Substitutions in a minibinder against 7-carboxy-7-deazaguanine synthase

The target is 7-carboxy-7-deazaguanine synthase from Methanosarcinaceae.

Target sequence: MIANVGGVVPLSTVDWHGRSSVVVFLNGCPFRCGYCHNYDLLTKSNPTDLELVKKRIKESKPYVSAVVFLGGEPLMQENAVEEIAAFAKENNLLVGIHTNGFYPEAAALLIEKKLADKFFIDIKAPLENEIYNKTAGIQNEKISERIQETIRIVDESSAELEIKTTVFPELVGTKEQIAEISKWINENIHQKEKLTCVLQQGKGGNSNDPVFQEMTFLSPEEMDILVEIVLENLKNTAVFTQTDEEGRVLKKK

Starting binder sequence: MKKEIEELLKLMNPKERKIAKKLVKRVEKWLKYYPYGYDAMEKLKKFLESMVFKDNVPDLDGLRF

Backbone model:
């Protein structure tokens, strides 16, 4: 079976915090975010026999407890994720899915088959179509609806959920926007004991958009101001920041 | 476990030891925040053993930490 594979990382300590994992990068994404750190994966083609991916997972098995899917958008290749995740479960490994949330049907299928233990879902902007489309770099009249549906499906399941919002002061980073996002999370995600919220310092990094390459990013102190708003609006939830200076830091009150 | 890890570090070359020390610090931080931290430390010990005994060692430049 052949899929478009961006690479396999034999050990990661940053893609599922608290667990060492093998990371499977899958190419392709429906979004064109200006700040995308994996821009070269969006259009890259690398046909790969999944038996090779399975072999590399098995080689790392002694050092890891999880397989994590990343890339562009892994759920564009749901059949590949399903096959690799089934192999991971047969080998007593947990499965983590990083997704932009655009594919609620794929998420539901993986949950129904008991092939996903944790979802890592971006909320890139307030969940309204106009601002979300601008942030995601596309035009889709159901973008917010699809992402909300994915989050609902995961919340109703036994899977753990991590929500990440990346802060860029010129795009998504005002106090009002962070308040809107955190209030939505508090009101719409009910299994708080399985929820983690992360406020990610934005970076201009691997962007081809000159605006994002020239963007400044918030200091840890400026991020802490926004975190206080999250903590005011989001209860009973583990809240972290992620910055280059400090790494991942627990901020709950 | 900490003593065993310290002995493994002594048996490594400088490049391996630098990577191993970063990994140890990362996993020790996890013990503060995550209930499954002891399992992560067991996995780390096995990885460090593989580096010392040169058995099933992945490309160290391809790691993420």
């Amino acid at each position: 079976m052949i899929a478009n594979v961006g690479g396999v990382v034999p050990l990661s300590t940053v893609d599922w915090h608290g667990r060492s994992s093998v990371v499977v990068f899958l190419n392709g994404c429906p979004f064109r975010c200006g700040y995308c750190h994996n821009y070269d994966l969006l259009t890259k083609s690398n046909p790969t026999d999944l038996e090779l991916v399975k072999k590399r997972i098995k080689e790392s098995k002694p050092y890891v407890s999880a397989v994590v899917f990343l890339g562009g958008e892994p759920l564009m290749q749901e059949n590949a994720v399903e096959e690799i995740a089934a192999f991971a479960k047969e080998n007593n490994l947990l499965v983590g899915i990083h997704t932009n949330g655009f594919y609620p049907e794929a998420a539901a299928l993986l949950i129904e088959k008991k092939l996903a233990d944790k979802f890592f879902i971006d909320i890139k902007a307030p969940l309204e179509n106009e601002i979300y489309n601008k942030t995601a770099g596309i035009q889709n009249e159901k973008i917010s609806e699809r992402i909300q549906e994915t989050i609902r499906i995961v919340d109703e399941s036994s899977a753990e959920l991590e929500i990440k919002t990346t802060v860029f002061p010129e795009l998504v980073g005002t106090k009002e926007q962070i308040a809107e996002i955190s209030k939505w999370i508090n009101e719409n995600i009910h299994q708080k004991e399985k929820l983690t919220c992360v406020l990610q310092q934005g970076k201009g990094g691997n962007s081809n958009d000159p605006v994002f390459q020239e963007m400044t990013f918030l200091s840890p102190e400026e991020m802490d101001i926004l975190v206080e708003i999250v903590l005011e609006n989001l209860k009973n939830t583990a809240v972290f920041t992620q910055t280059d200076e400090e790494g991942r830091v627990l901020k709950k009150k | 476990m900490k003593k065993e890890i310290e002995e493994l570090l002594k048996l490594m070359n400088p490049k391996e030891r630098k990577i191993a020390k970063k990994l140890v610090k990362r996993v020790e931080k996890w013990l503060k925040y995550y209930p499954y931290g002891y399992d992560a430390m067991e996995k780390l010990k096995k990885f460090l053993e593989s580096m010392v005994f040169k058995d099933n060692v992945p490309d160290l430049d391809g790691l993420r930490f």

Every structure and every effect on binding described here is predicted by computation, not measured.

Step 1. What does Y34V/Y36F do to the starting binder?

Prediction: It is predicted to destabilize the complex greatly, and the start remains the running best. Binder Y34, in a loop, lies against target H17, G18 and F240, while Y36 in helix 3 meets target G18 and R19. Valine removes one ring and phenylalanine drops the other's hydroxyl. Lost surface at 34 is a plausible cause, but the variant cannot be placed reliably.

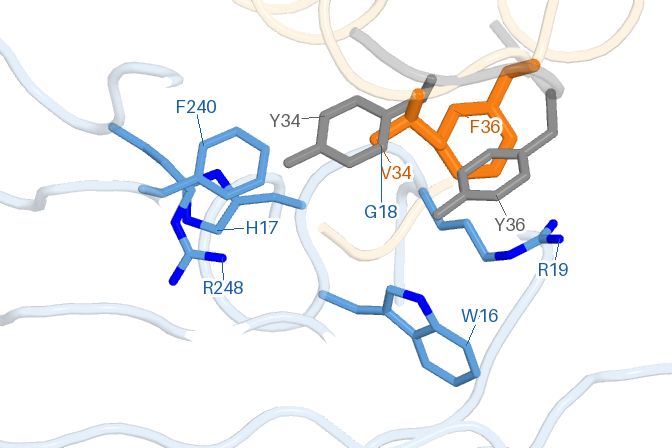
Y34V/Y36F near target H17, G18, R19 and F240, with old side chains gray, new ones orange and target residues blue. These views use one predicted model apiece and draw its polar contacts as dashes; the text goes by what most predictions agree on, which may be fewer bonds.

Step 2. How does the starting binder respond to W30Y/Y34H/F47V?

Prediction: Predicted binding is sharply reduced, so the start is retained. Binder W30 in helix 2 covers target T13, G18 and R19, Y34 reaches target F240, and F47 in helix 3 touches target L11 and Y63. All three side chains shrink, which may leave too little contact, though no dependable arrangement emerges to confirm this.

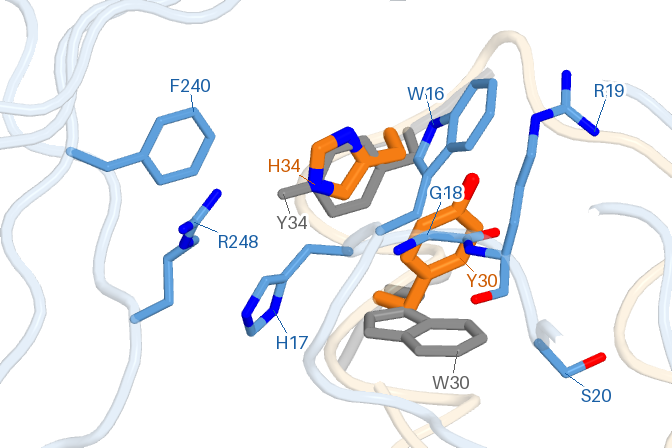
W30Y/Y34H beside target H17, G18, R19 and F240.

Step 3. What follows from G37A/F47M, both in binder helix 3?

Prediction: The variant is predicted to bind better and becomes the running best. Glycine had no steady contact, whereas A37 just reaches target G18. M47 keeps phenylalanine's partners, target L11 and Y63. Alanine generally favors a helix, and flexible methionine may adapt well to this hydrophobic patch, but either could account for the gain.

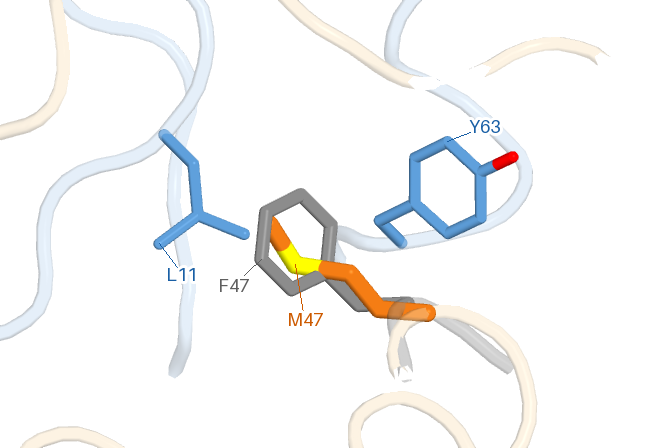
F47M with target L11 and Y63.

Step 4. How does W30Q/N56L compare with the running best?

Prediction: Predicted binding is essentially unchanged, and neither substitution is kept. Q30 replaces tryptophan's broad contact with hydrogen bonds to the backbone of target T13 and G18, still touching H17 and G18. In the binder's loop, L56 only grazes target Y63, losing the backbone hydrogen bond of N56. Binder R26 lets go of target T13, while Y33 gains a hydrogen bond to the target L250 backbone. These changes may roughly cancel.

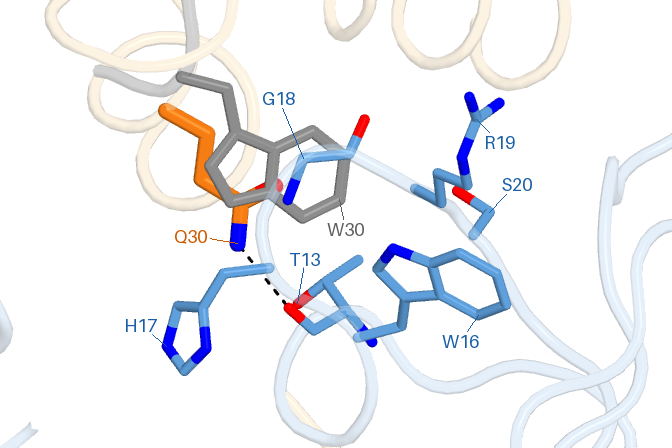
W30Q among target T13, H17, G18 and R19.

Step 5. What is the effect of R26S/K43R/S50A?

Prediction: This is a predicted gain, and all three are carried forward. In helix 3, lysine hydrogen-bonded to the backbone of target V64; R43 bonds to that of K61 as well, as arginine's branched head allows. A50 still touches target Y63 but gives up serine's hydrogen bond, while binder N56 gains one to that tyrosine. In helix 2, S26 touches target T13 without arginine's hydrogen bonds. R43 is an appealing explanation, but it is not tested alone.

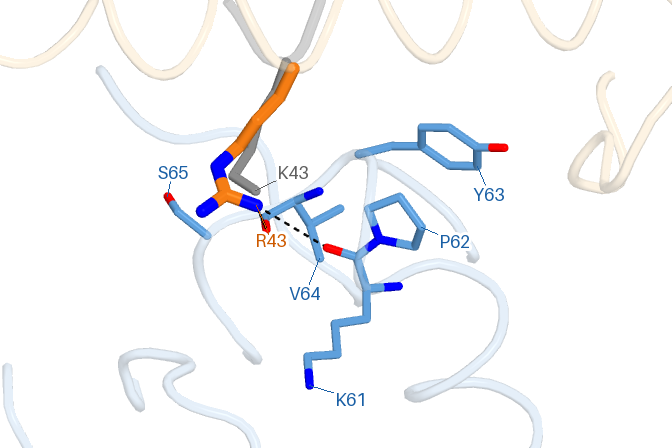
K43R alongside target K61, Y63, V64 and S65.

Step 6. Does L23M/P58I alter the picture?

Prediction: Predicted binding stays about level, so the running best stands. Binder L23 in helix 2 only brushes target L11 and T13, whereas M23 settles against L11. In the loop, I58 keeps proline's contacts with target P10 and Y63 and adds E59 and S60. Nearby binder N56, however, loses its hydrogen bonds to target E59 and Y63, perhaps offsetting the extra surface.

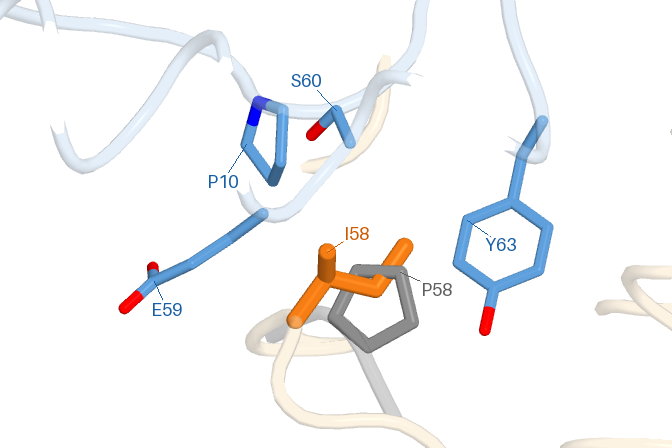
P58I with target P10, E59, S60 and Y63.

Step 7. What happens with A37G/A40L in helix 3?

Prediction: A large predicted loss results, and both alanines stay. Each lightly touches target G18. Afterwards G37 has no steady contact, and L40 presses against target G18 and R19, while binder Y36 loses both of those partners. Leucine may crowd its neighbor away, and glycine may loosen the helix. A new contact can evidently come at the cost of existing ones.

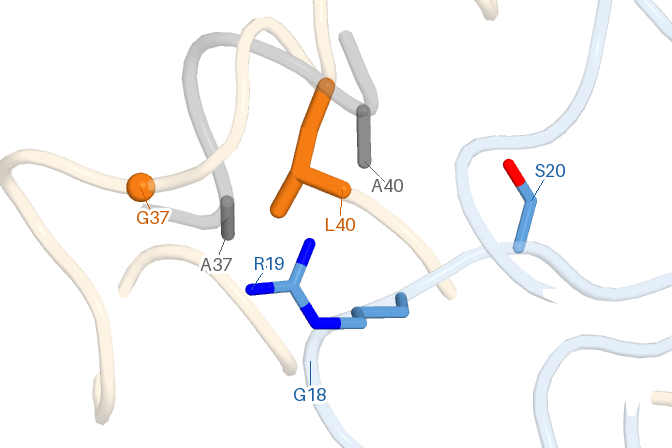
A37G/A40L facing target G18, R19 and S20.

Step 8. How does the running best take W30H/L63W?

Prediction: The pair is predicted to bind far worse and is dropped. Histidine offers less surface than W30 to target T13, H17, G18 and R19. Binder L63, in the loop near the C-terminus, rests on target P10 and L11, where tryptophan may be too bulky. Since glutamine was tolerated at 30, suspicion leans toward 63, but the variant's position is too uncertain to inspect.

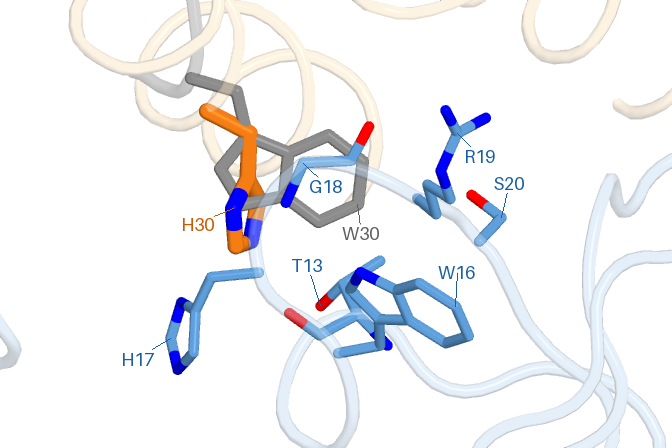
W30H near target T13, H17, G18 and R19.

Step 9. And what about S26L/L63F?

Prediction: Predicted binding falls steeply, leaving the running best as it is. Leucine replaces a small polar side chain beside target T13, and phenylalanine puts a ring where binder L63 meets target P10 and L11. No trustworthy complex is obtained. Position 26 once held the larger arginine, so size there is an unlikely sole cause, and an aromatic at 63 is again suspect.

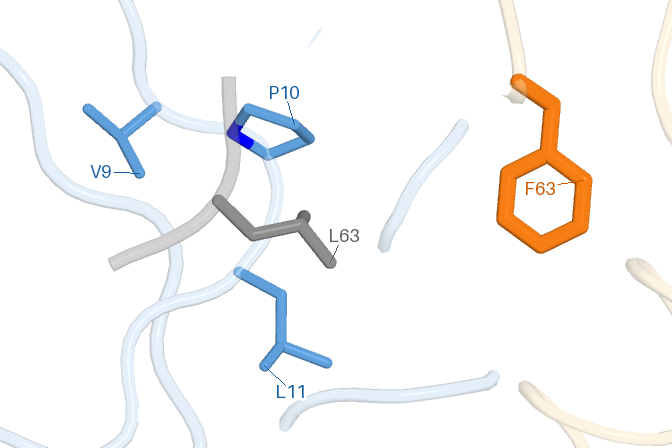
L63F next to target V9, P10 and L11.

Step 10. What does M47V/R64I bring?

Prediction: It is predicted to destabilize the complex strongly and is discarded. Binder R64, in the terminal loop, forms a salt bridge with target D15, touches V9, S12 and F25, and makes backbone hydrogen bonds with L11 and T13. I64 retains the backbone bonds but loses D15 and F25, suggesting that arginine's charge and reach both matter. V47 still touches target Y63, although a beta-branched residue suits a helix less well and may contribute.

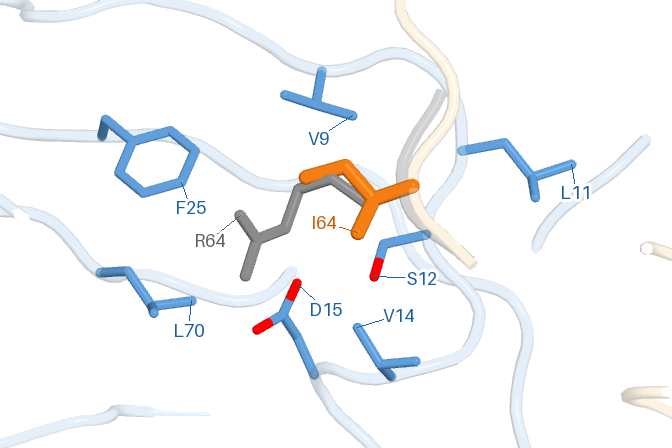
R64I with target V9, S12, D15 and F25.

Step 11. How does L23F/R43F/M47E fare?

Prediction: It is a large predicted loss, and none of the three is kept. F43 cannot donate arginine's hydrogen bonds to the backbone of target K61 and V64. E47 brings charge to the hydrophobic contact with target Y63, and F23 adds bulk near target L11 and T13. Any of these could be responsible, as the variant finds no convincing placement.

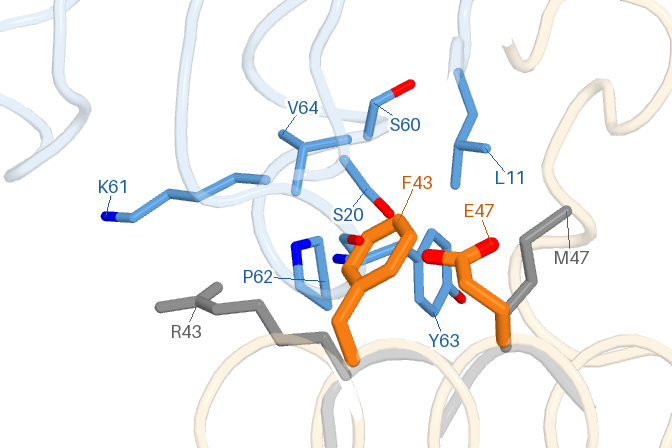
R43F/M47E near target L11, K61, Y63 and V64.

Step 12. What is the result of L23E/A50S?

Prediction: Predicted binding is greatly reduced, and the running best holds. S50 restores a residue that earlier designs accommodated against target Y63, so E23 is the likelier cause. Binder L23 has only faint contact with target L11 and T13, but a charge may be unwelcome near that leucine or may disturb the binder's own fold. Without a reliable complex, this remains inference.

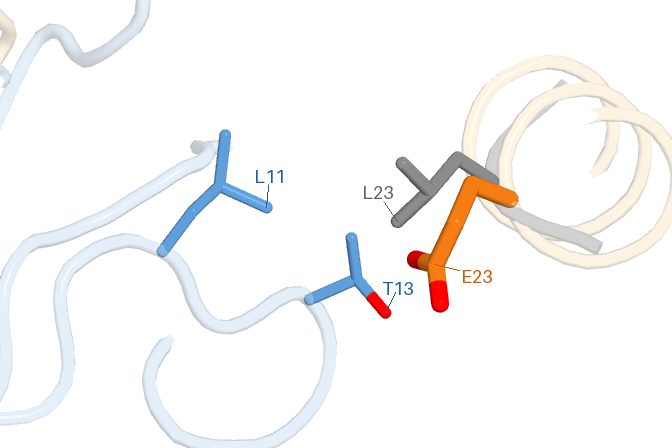
L23E beside target L11 and T13.

Step 13. What comes of W30Q/R43K?

Prediction: The variant is predicted to bind much worse and is set aside. K43 loses arginine's backbone hydrogen bonds to target K61 and V64 and bonds to S20 instead. Q30 bonds to the backbone of target L11 and T13, away from tryptophan's partners H17, G18 and R19, and binder N56 loses hydrogen bonds too. The binder appears to shift. Q30 and K43 were each tolerated earlier, so their effects probably depend on the surrounding sequence.

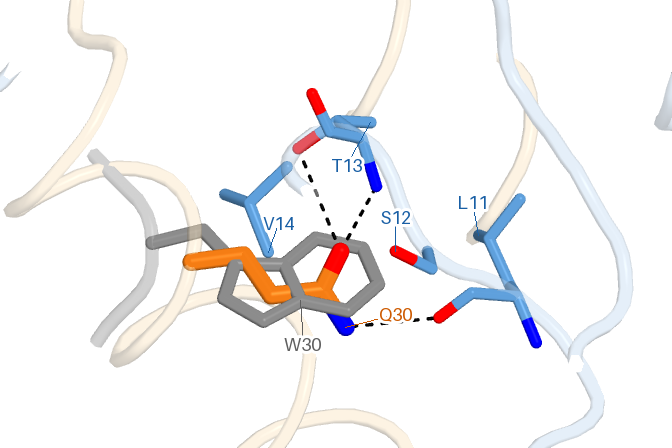
W30Q with target L11, S12, T13 and V14.

Step 14. How does W30Q/Y36E compare?

Prediction: It is predicted to stabilize the complex and becomes the running best. Q30 hydrogen-bonds to the backbone of target T13 and G18 and touches H17. E36 keeps tyrosine's contacts with target G18 and R19; its negative charge may suit that arginine, though no salt bridge is seen. Binder Y34 gains a hydrogen bond to target R248, while R43 loses its bond to target K61. The gain belongs to the pair, since W30Q was neutral or unfavorable in other company.

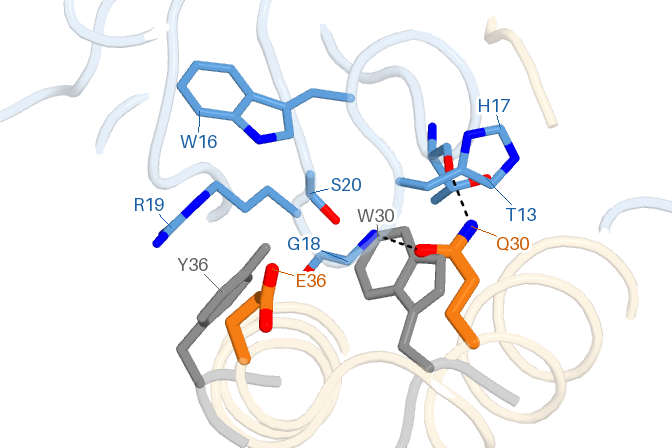
W30Q/Y36E among target T13, H17, G18 and R19.

Step 15. What does E36Q/R64S do?

Prediction: Predicted binding drops sharply, so both charged residues stay. Q36 removes the charge near target R19, and S64 can neither form the salt bridge with target D15 nor offer arginine's long flank to V9 and F25. The complex cannot be modelled with confidence. Neutral tyrosine served at 36 earlier, so the loss of R64 seems the stronger explanation, echoing step 10.

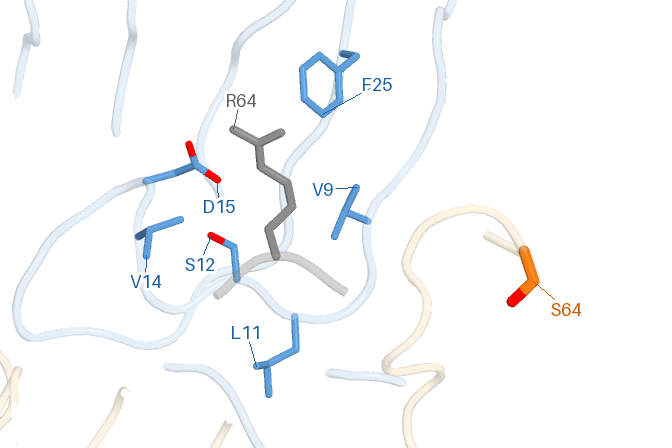
R64S near target V9, S12, D15 and F25.

Step 16. Where does E36Y/L63F lead?

Prediction: It leads to a large predicted loss and is not adopted. Y36 touches target G18 and R19 and adds a hydrogen bond to the H17 backbone, while F63 keeps leucine's partners, target P10 and L11. However, binder A37 loses its backbone hydrogen bond with target G18, and Y34 no longer lies against target R248. These modest changes hardly explain the size of the loss, but it fits the earlier results with rings at 63.

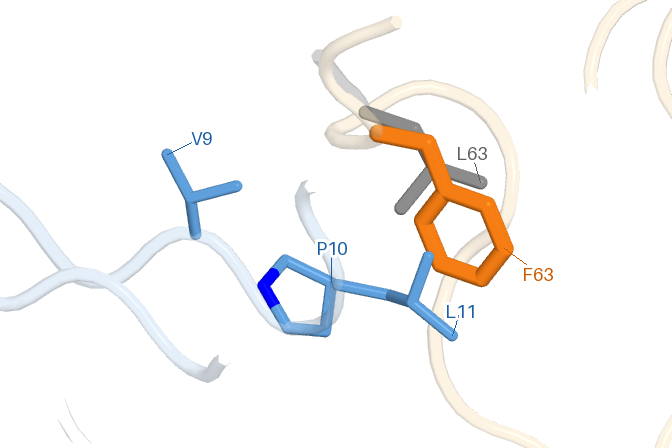
L63F with target V9, P10 and L11.

Step 17. What is the effect of N13T/N56L/F65A, all in binder loops?

Prediction: The set is predicted to destabilize the complex markedly and is dropped. Position 13 has no steady target contact before or after. L56 loses the backbone hydrogen bond to target Y63, and A65 loses phenylalanine's slight contact with target T13 and V14. Binder E36 also parts from target R19. N56L was tolerated in step 4, so several small losses may be adding up here.

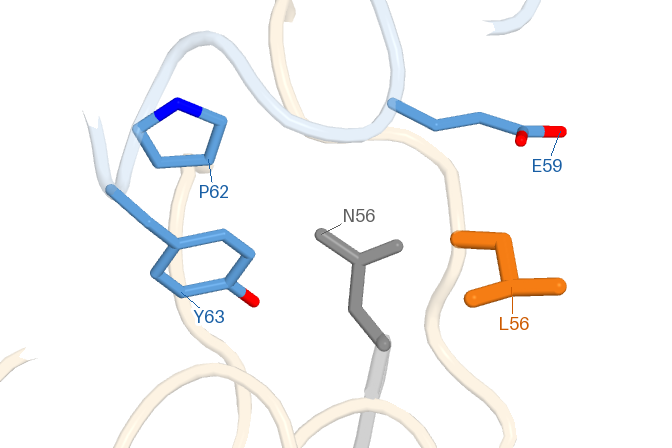
N56L near target E59, P62 and Y63.

Step 18. How does the binder respond to Y34F/R43K/F65Y?

Prediction: It is predicted to bind far worse, and the running best is unchanged. F34 lacks the hydroxyl that probably supplies the hydrogen bond to target R248. K43 has fewer hydrogen-bond donors than arginine to offer near target V64, and Y65 adds a hydroxyl near target T13 and V14. All three look conservative, yet no credible placement results, and their effects cannot be separated.

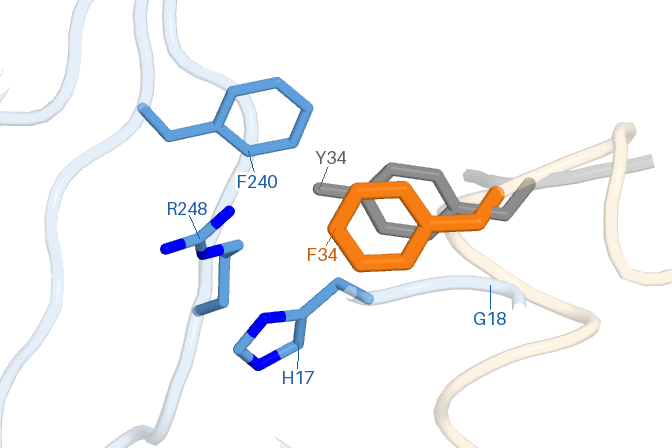
Y34F beside target H17, G18, F240 and R248.

The overall best is the step 14 design, R26S/W30Q/Y36E/G37A/K43R/F47M/S50A, which is predicted to bind far better than the start, with a confidently modelled interface.

Final binder sequence: MKKEIEELLKLMNPKERKIAKKLVKSVEKQLKYYPEAYDAMERLKKMLEAMVFKDNVPDLDGLRF

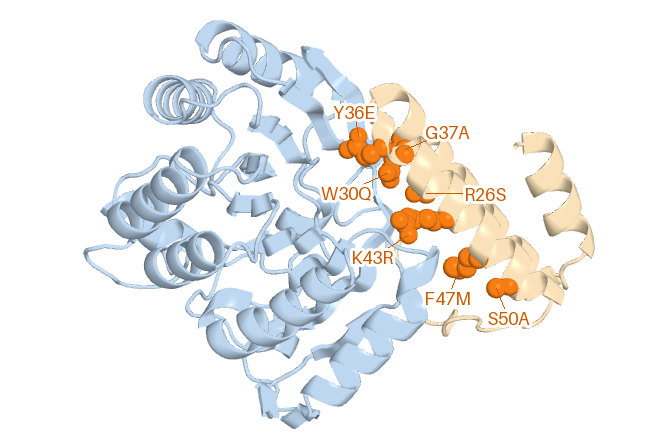
The whole final complex, with the target pale blue, the binder pale orange and side chains that differ from the start as orange spheres.

What does this target want from a binder? Because substitutions came in groups, the preferences at single positions are inferences. Along target V9 to D15, the predictions favor arginine at binder 64, long enough to touch F25 and charged to pair with D15, next to an aliphatic leucine at 63 against P10 and L11. Around target H17 to R19, they favor backbone-bonding glutamine at 30 together with glutamate at 36, and small alanines at 37 and 40. Binder tyrosines 33 and 34 cover target F240, with Y34 also hydrogen-bonding to R248. Around target Y63 and V64, they favor arginine at 43 as a donor to the backbone, hydrophobic methionine at 47, and N56 and P58 in the loop.

The predictions argue against replacing R64 or Y34, aromatic rings at 63, a bulky residue at 40, valine at 47, and negative charge at 23 or 47. They also caution against returning to lysine at 43, and against assuming that a substitution will behave the same way with different neighbors.